# Editing a minibinder against a NUDIX hydrolase

This site on a gammaproteobacterial NUDIX family hydrolase mixes oily side chains with charged groups and exposed backbone. A binder must cover the oily parts without stranding polar groups away from water. Every structure and binding outcome here is a computer prediction, not a measurement.

Target: MIDILKQRLQDYRLRELPVHLPEAAVLMPLTDEPEPELILTVRSAAMPTHAGEVAFPGGKRDPGDRNLLATALRESREEVGLLPQEVKVLGQLSPLPSRYGMKVTPFVGLVLPDVELIAEPGEIASIFRVPLAFFLDARPELSPPFDVFGKRLRMPSYYYEDKRIWGLTAFMILDLLNHAFDAGIHYELDDPE

Starting binder, 63 residues: MRREERIRELREMINEKYPDASPELREWLIRQAEEYIRNGGEASDDEILDGASIVYYLEFGRR

Predicted starting complex, target first:
Amino acid sequence: MIDILKQRLQDYRLRELPVHLPEAAVLMPLTDEPEPELILTVRSAAMPTHAGEVAFPGGKRDPGDRNLLATALRESREEVGLLPQEVKVLGQLSPLPSRYGMKVTPFVGLVLPDVELIAEPGEIASIFRVPLAFFLDARPELSPPFDVFGKRLRMPSYYYEDKRIWGLTAFMILDLLNHAFDAGIHYELDDPE
Amino acid sequence: MRREERIRELREMINEKYPDASPELREWLIRQAEEYIRNGGEASDDEILDGASIVYYLEFGRR
């Protein structure tokens, strides 16, 4: 799996967003092993945004960040104790607009399976890992349809143990899997008559 | 909650969350949320906005 991810990310073509939004970045950490796991967080219930939600480590770009990768690495260190030198960056995915009005750029990075992680308790309630293969094999729960631009969209929700993985976080995972493995995971976009 | 009051609250929330976005993007998001609610949709406000944002990406993202 990891060798395929490395190869396919080299030819990933970014989509441009034709809008100006404040910038943010996340790190999508994958364990470097034959069956990789994604490292995810549960955000603290005390957070002003994303309270209790599953998300990748990350946050808003600060003026001192040299680039968005620096943002992703700085926030990962602050939130989950992941040191920048513990991350082998493989590449990035397309920036996505969030429901909070941010343009969020995901970066994919490799970490050792035994990497030590420490949740920052003011921001992070817990850290957990999901096998990447779970998203390939699972049948997601589909939302009621959104009728938007004459299209019907059903958004997937994955339930792993007691955690719901949905929204932008689920979409980033699906974008990675669809590109790297030709997974063909769809959101059921239909044109109503 | 009444649909009209919910729609007004969503409009205010979008304007607060997207102050630096173009008027076209904000109005587009507002219209998607309003249409969903008027058609009897019962997803949470966060789910509506998340869905609208992702549809925007799918329709207007370029490679």
């Amino acid at each position: 799996m990891i060798d395929i991810l490395k190869q396919r990310l080299q030819d990933y073509r970014l989509r441009e967003l034709p809008v100006h939004l404040p910038e943010a970045a996340v790190l999508m950490p994958l364990t470097d092993e034959p069956e990789p796991e994604l490292i995810l967080t549960v955000r603290s219930a005390a957070m002003p945004t994303h309270a209790g939600e599953v998300a990748f480590p990350g946050g808003k770009r600060d003026p001192g960040d040299r680039n968005l990768l620096a943002t992703a690495l700085r926030e990962s260190r602050e939130e989950v104790g992941l040191l920048p030198q513990e991350v082998k960056v493989l590449g990035q995915l397309s920036p996505l607009p969030s429901r909070y009005g941010m343009k969020v750029t995901p970066f994919v990075g490799l970490v050792l399976p035994d990497v030590e992680l420490i949740a920052e308790p003011g921001e992070i309630a817990s850290i957990f890992r999901v096998p990447l293969a779970f998203f390939l094999d699972a049948r997601p729960e589909l939302s009621p349809p959104f009728d938007v631009f004459g299209k019907r969209l059903r958004m997937p929700s994955y339930y792993y143990e007691d955690k719901r993985i949905w929204g932008l976080t689920a979409f980033m995972i699906l974008d990675l899997l669809n590109h790297a493995f030709d997974a063909g995971i769809h959101y059921e976009l239909d044109d109503p008559e | 909650m009444r649909r009209e009051e919910r729609i007004r609250e969503l409009r205010e929330m979008i304007n607060e969350k997207y102050p630096d976005a173009s008027p076209e993007l904000r109005e587009w998001l507002i219209r998607q949320a309003e249409e969903y609610i008027r058609n009897g949709g019962e997803a949470s406000d966060d789910e509506i906005l998340d869905g609208a944002s992702i549809v925007y990406y799918l329709e207007f993202g370029r490679r």

Each mutant is made from the best design so far and compared with it. Only improvements are carried forward.

## G61->S

Binder G61 lies in a loop near the chain's end, with no assignable contacts because the starting design has no reliable pose. Would serine give a firmer predicted hold?

Yes, firmer, and it is kept. S61 hydrogen-bonds to target R15 through both backbone and side chain, probably anchoring the binder's tail.

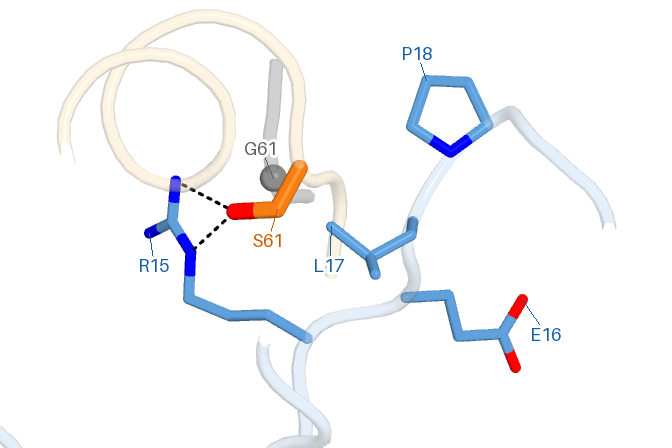
G61->S beside target R15 and E16, with the old side chain gray, the new one orange and target residues blue. Throughout, dashed lines are the polar contacts of just the one model drawn; some don't hold up in repeat predictions, and the text doesn't count them.

## E47->D/A52->R/E59->L/F60->L

In binder helix 3, E47 pairs with target R164 and rests on W166, A52 grazes target F146, E59 lies against target V148 and F149, and F60 meets target P18. Is this mutant a predicted improvement?

No, a large step backward, with no dependable pose. A shortened acid or a bulky arginine could be responsible, but the edits cannot be separated.

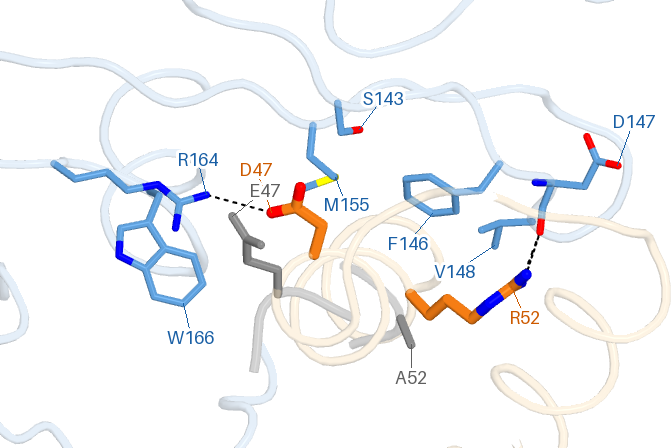
E47->D and A52->R near target F146, R164 and W166.

## D20->E/D46->E/L58->A

Binder loop residue D20 touches target P22. In helix 3, D46 forms a salt bridge with target R99 near the like-charged target E53, and L58 covers target F171. Is the predicted effect beneficial, detrimental or neutral?

Strongly detrimental, leaving the pose uncertain. Lost cover over F171 is one possible cause.

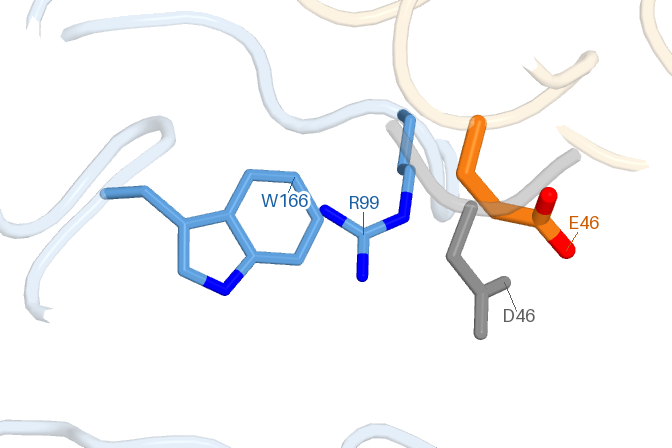
D46->E near target R99 and W166.

## E59->D

Binder E59 rests against target V148 and F149. Is the target predicted to be bound less tightly with aspartate here?

Yes, far less tightly, and no clear pose emerges. Removing one methylene draws the charge toward the helix, perhaps leaving too little hydrocarbon for these oily neighbors.

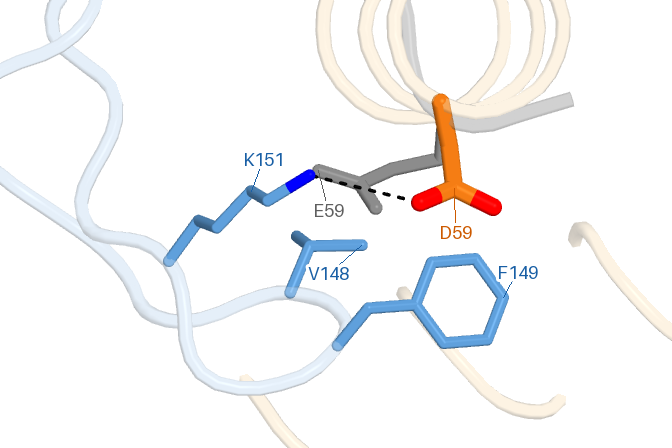
E59->D near target V148, F149 and K151.

## Y36->H/E42->T/E59->V/S61->A

Binder Y36, in helix 2, lies on target P144 and F146, while loop residue E42 has no steady partner. E59 meets target V148 and F149, and S61 bonds to target R15. Would these edits strengthen the modelled grip?

No, they weaken it. H36 adds a hydrogen bond to the backbone of target P145, and T42 brushes P144. However, V59 loses V148 and A61 merely touches R15, losses that may outweigh the gains.

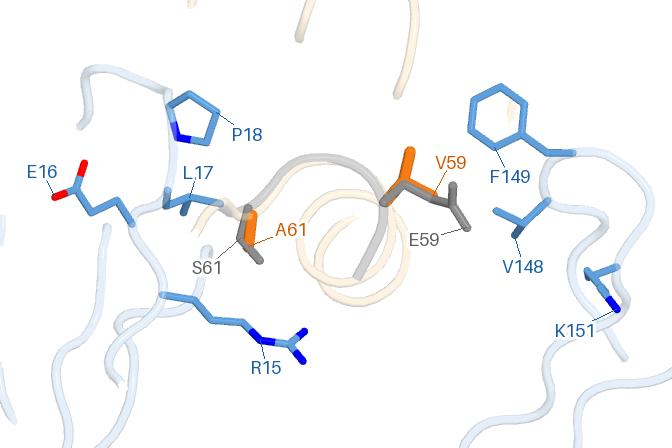
S61->A and E59->V near target R15, V148 and F149.

## D20->A/S53->D/E59->K

Binder D20 touches target P22, and E59 target V148 and F149. In helix 3, S53 sits on target P97 and hydrogen-bonds to the backbone of target S98. Does the prediction improve?

No, it falls sharply, without a reliable pose. Burying aspartate against backbone could be costly, though the charge reversal at 59 may also matter.

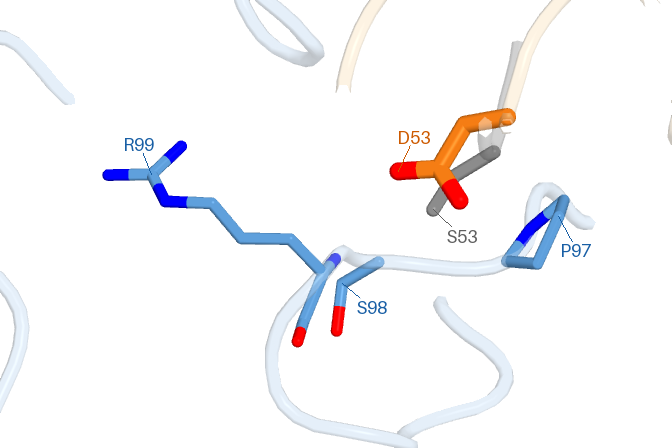
S53->D near target P97, S98 and R99.

## I54->M

Binder I54, in helix 3, nestles among target M155, L168 and F171. Is methionine predicted to help, hurt or make no difference?

It hurts badly, and the model cannot place the binder with confidence. Both residues are hydrophobic, so this patch probably prefers isoleucine's compact, branched shape.

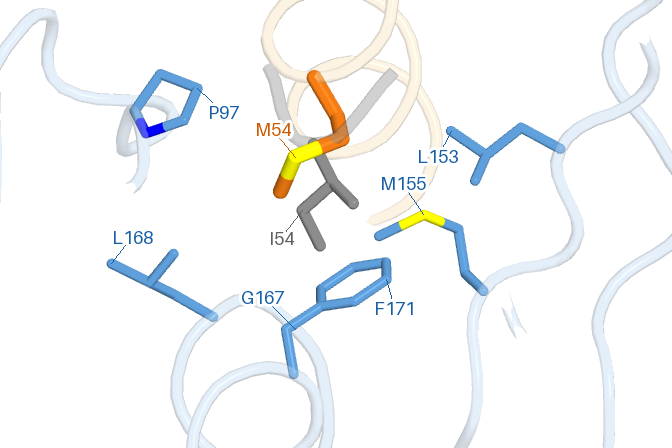
I54->M among target M155, L168 and F171.

## D46->I/E47->I/V55->I/Y57->I

In binder helix 3, D46 and E47 pair with target R99 and R164, and V55 touches target V148 and L153. Y57 spans target R15, L17, S94, L96, P97 and F171. Does predicted binding loosen?

Yes, greatly, with no trustworthy pose. Two salt bridges and a broad ring go at once, so no single edit can be blamed.

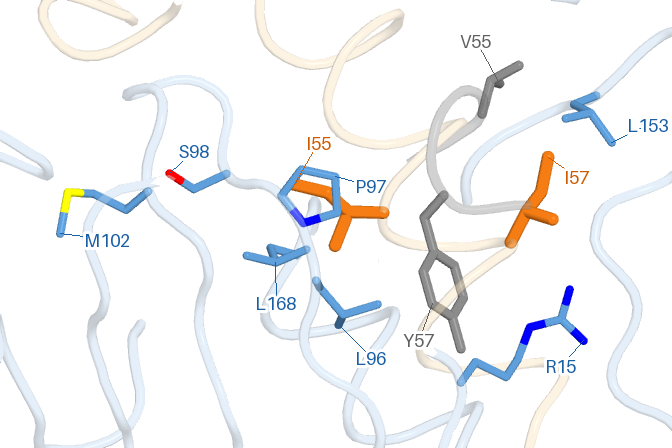
Y57->I and V55->I laid onto the earlier design's pose, near target L96, P97 and L153.

## K17->V

Binder K17, in helix 1, only grazes target Y100. Would valine hold more firmly in the model?

No, about as firmly as before. V17 settles against Y100, while binder E24 loses target V19, so the changes may cancel.

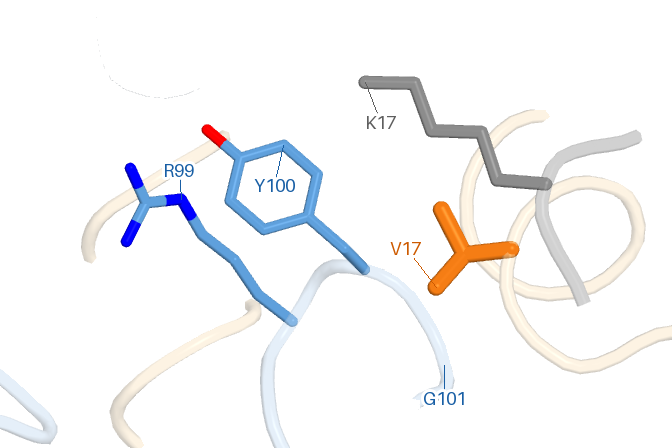
K17->V near target Y100, with the old binder laid onto the new pose.

## A52->V

Binder A52 only just reaches target F146. Is valine a predicted improvement?

Yes, and it is carried forward. V52 lies against the ring, its two extra carbons probably filling a gap. Elsewhere, binder Y18 shifts its backbone partner from target R99 to S98, and binder L25 replaces E24 against target V19.

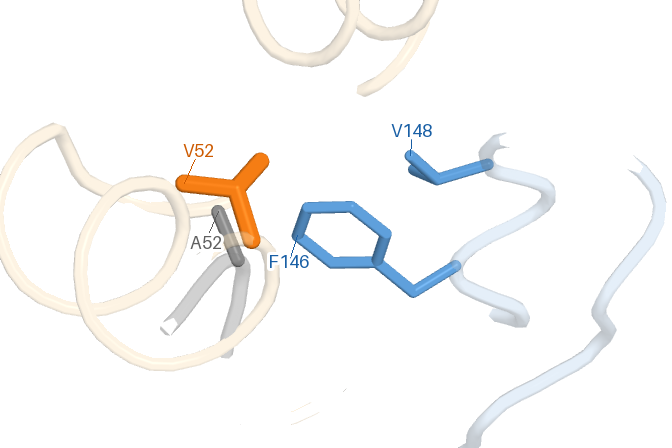
A52->V near target F146 and V148.

## D20->N

Binder D20 rests on target P22. Is removing its charge beneficial, detrimental or neutral for predicted binding?

Neutral. N20 keeps the contact, suggesting that charge matters little beside this proline.

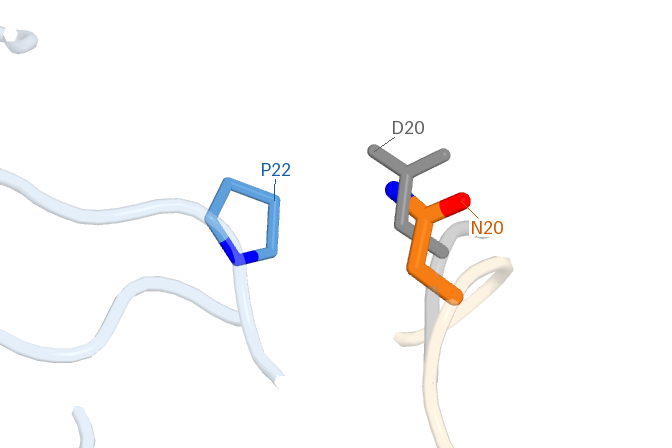
D20->N beside target P22.

## V55->L

Binder V55 now touches only target V148. Is the target expected to be held less tightly with leucine?

No, more tightly, and the edit stays. L55 reaches both V148 and target L153. Its extra length likely covers this oily patch better, and leucine also suits helices.

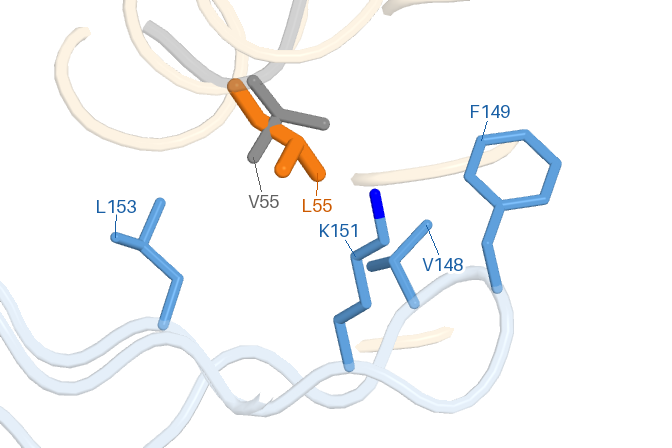
V55->L near target V148 and L153.

## Y36->H

Binder Y36 now lies on target F146. Would histidine alone firm up the predicted hold?

No, it weakens it. H36 still meets F146, and binder I54 gains target L168, so the contacts do not explain the decline.

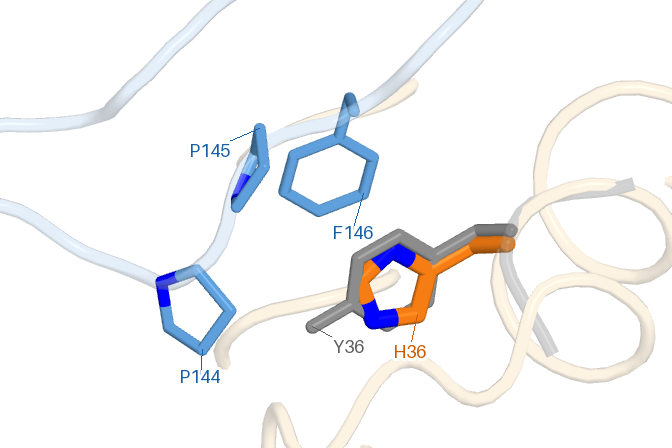
Y36->H near target P144, P145 and F146.

## E59->L

Binder E59 now touches target F149 and forms a salt bridge with target K151. Does leucine improve the prediction?

No, it is roughly equal. L59 only brushes target V148, so the salt bridge appears dispensable here.

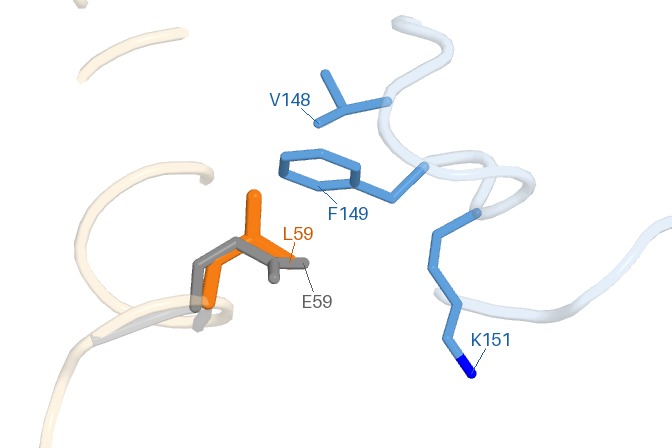
E59->L near target V148, F149 and K151.

## Y57->I

Binder Y57 stretches across target S94, L96, P97 and F171. Is isoleucine's predicted effect beneficial, detrimental or neutral?

Severely detrimental, with no convincing pose. A short, branched side chain probably cannot cover what the broad ring does.

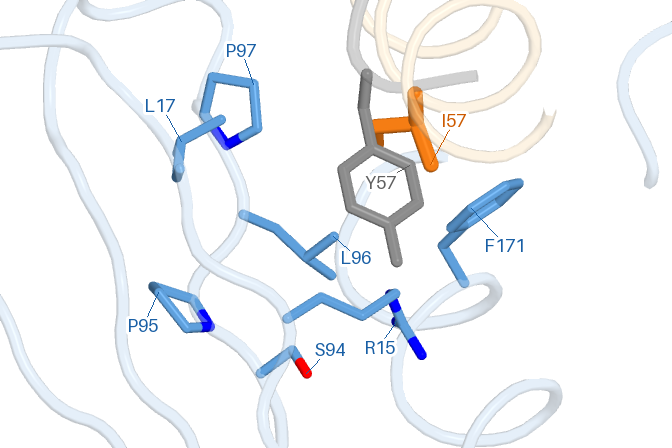
Y57->I near target L96, P97 and F171.

## K17->R/L25->I/I48->N/E59->L

Binder K17 skims target R99, Y100 and G101, and L25, in helix 2, touches target V19. In helix 3, I48 grazes target F146 and E59 pairs with target K151. Does the modelled hold slacken?

Yes, greatly, and the pose becomes unreliable. E59->L is tolerated alone, so suspicion falls on the others. Arginine may repel R99, or asparagine may unsettle the binder's own packing.

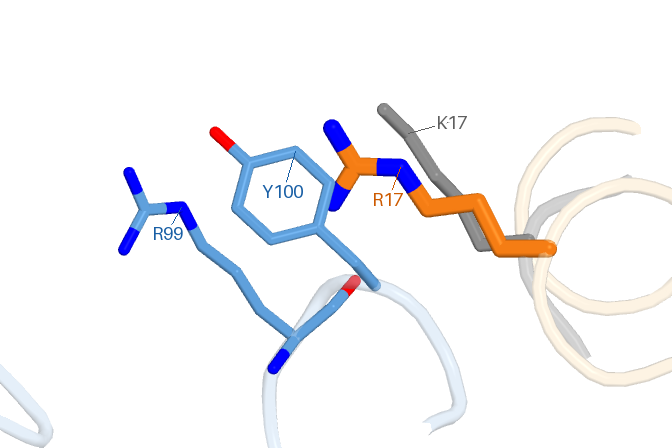
K17->R laid onto the earlier design's pose, near target R99 and Y100.

## K17->N/Y36->H/G51->H

Binder K17 skims target R99 through G101, and Y36 lies on target F146. G51, in helix 3, scarcely reaches target F146, L153 and M155. Would this mutant grip more firmly in the model?

Yes, and all three edits are kept. N17 hydrogen-bonds to the backbone of R99 and touches Y100, H51 fills space against F146 and M155, and H36 stays on F146. Since Y36->H alone is unfavorable, the gain probably comes from the other two or from the combination.

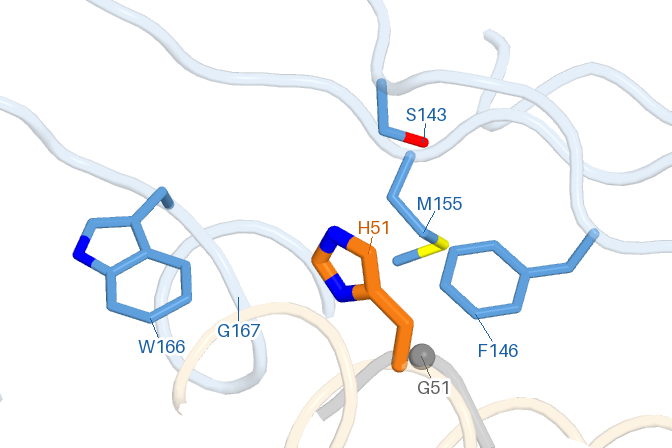
G51->H near target F146, M155 and W166.

## Y18->F/D20->A/L25->M/A43->E

In the binder's loops, Y18 bonds to the backbone of target S98 and touches R99 and G101, D20 meets target P22, and A43 grazes target P144. Binder L25 rests on target V19. Is this mutant a predicted improvement?

Yes, and all four edits are kept. F18 loses the hydrogen bond but retains its other contacts, A20 stays on P22, M25 adds target L21, and E43 rests on P144. Binder D46 also regains its salt bridge with R99. Broader packing may explain the gain, but no edit is isolated.

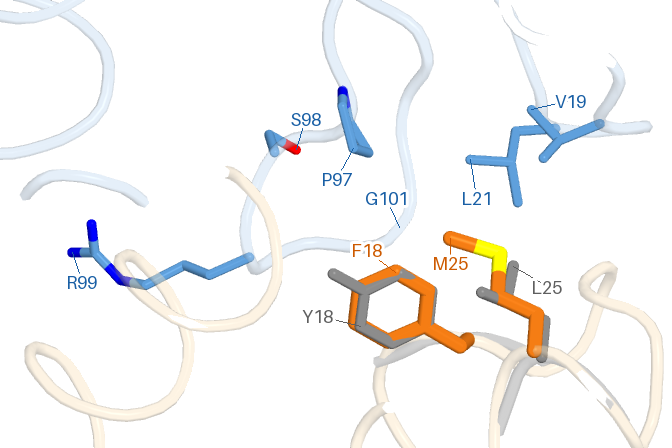
Y18->F and L25->M near target V19, L21, R99 and G101.

## What this target wants from a binder

That last mutant is the best overall, predicted to bind far better than the start and with a confident interface.

Final binder: MRREERIRELREMINENFPAASPEMREWLIRQAEEHIRNGGEESDDEILDHVSILYYLEFSRR

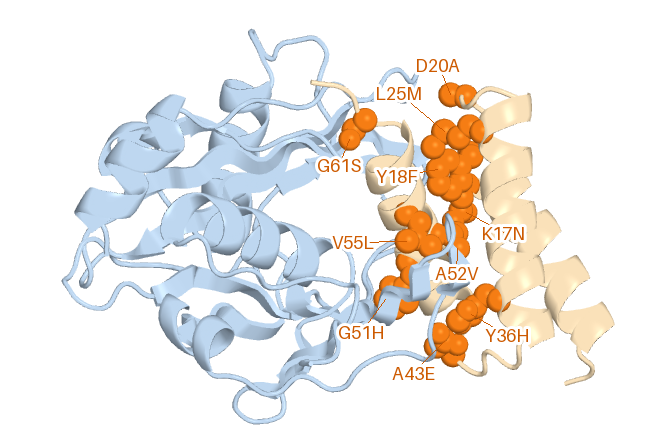
The final complex, with the target pale blue, the binder pale orange and side chains that differ from the start as orange spheres.

The predictions favor a well-fitted hydrophobic face on binder helix 3. It needs branched I54 against target M155, L168 and F171, and aromatic Y57 across target L96, P97 and F171. Modest enlargements pay off with V52 on target F146 and L55 on target V148 and L153.

Polar contacts border this face. Binder S61 bonds to target R15, and its introduction helps by itself. Binder D46 and D50 pair with target R99, E47 with target R164, and N17 with the target backbone, though their individual worth is untested, as is that of H51 on target F146 and M155.

The predictions argue against methionine at binder position 54, isoleucine at 57, aspartate at 59 and histidine alone at 36. They leave room for valine at 17, asparagine at 20 and leucine at 59. On the hydrophobic face, they favor the right shape over oiliness alone.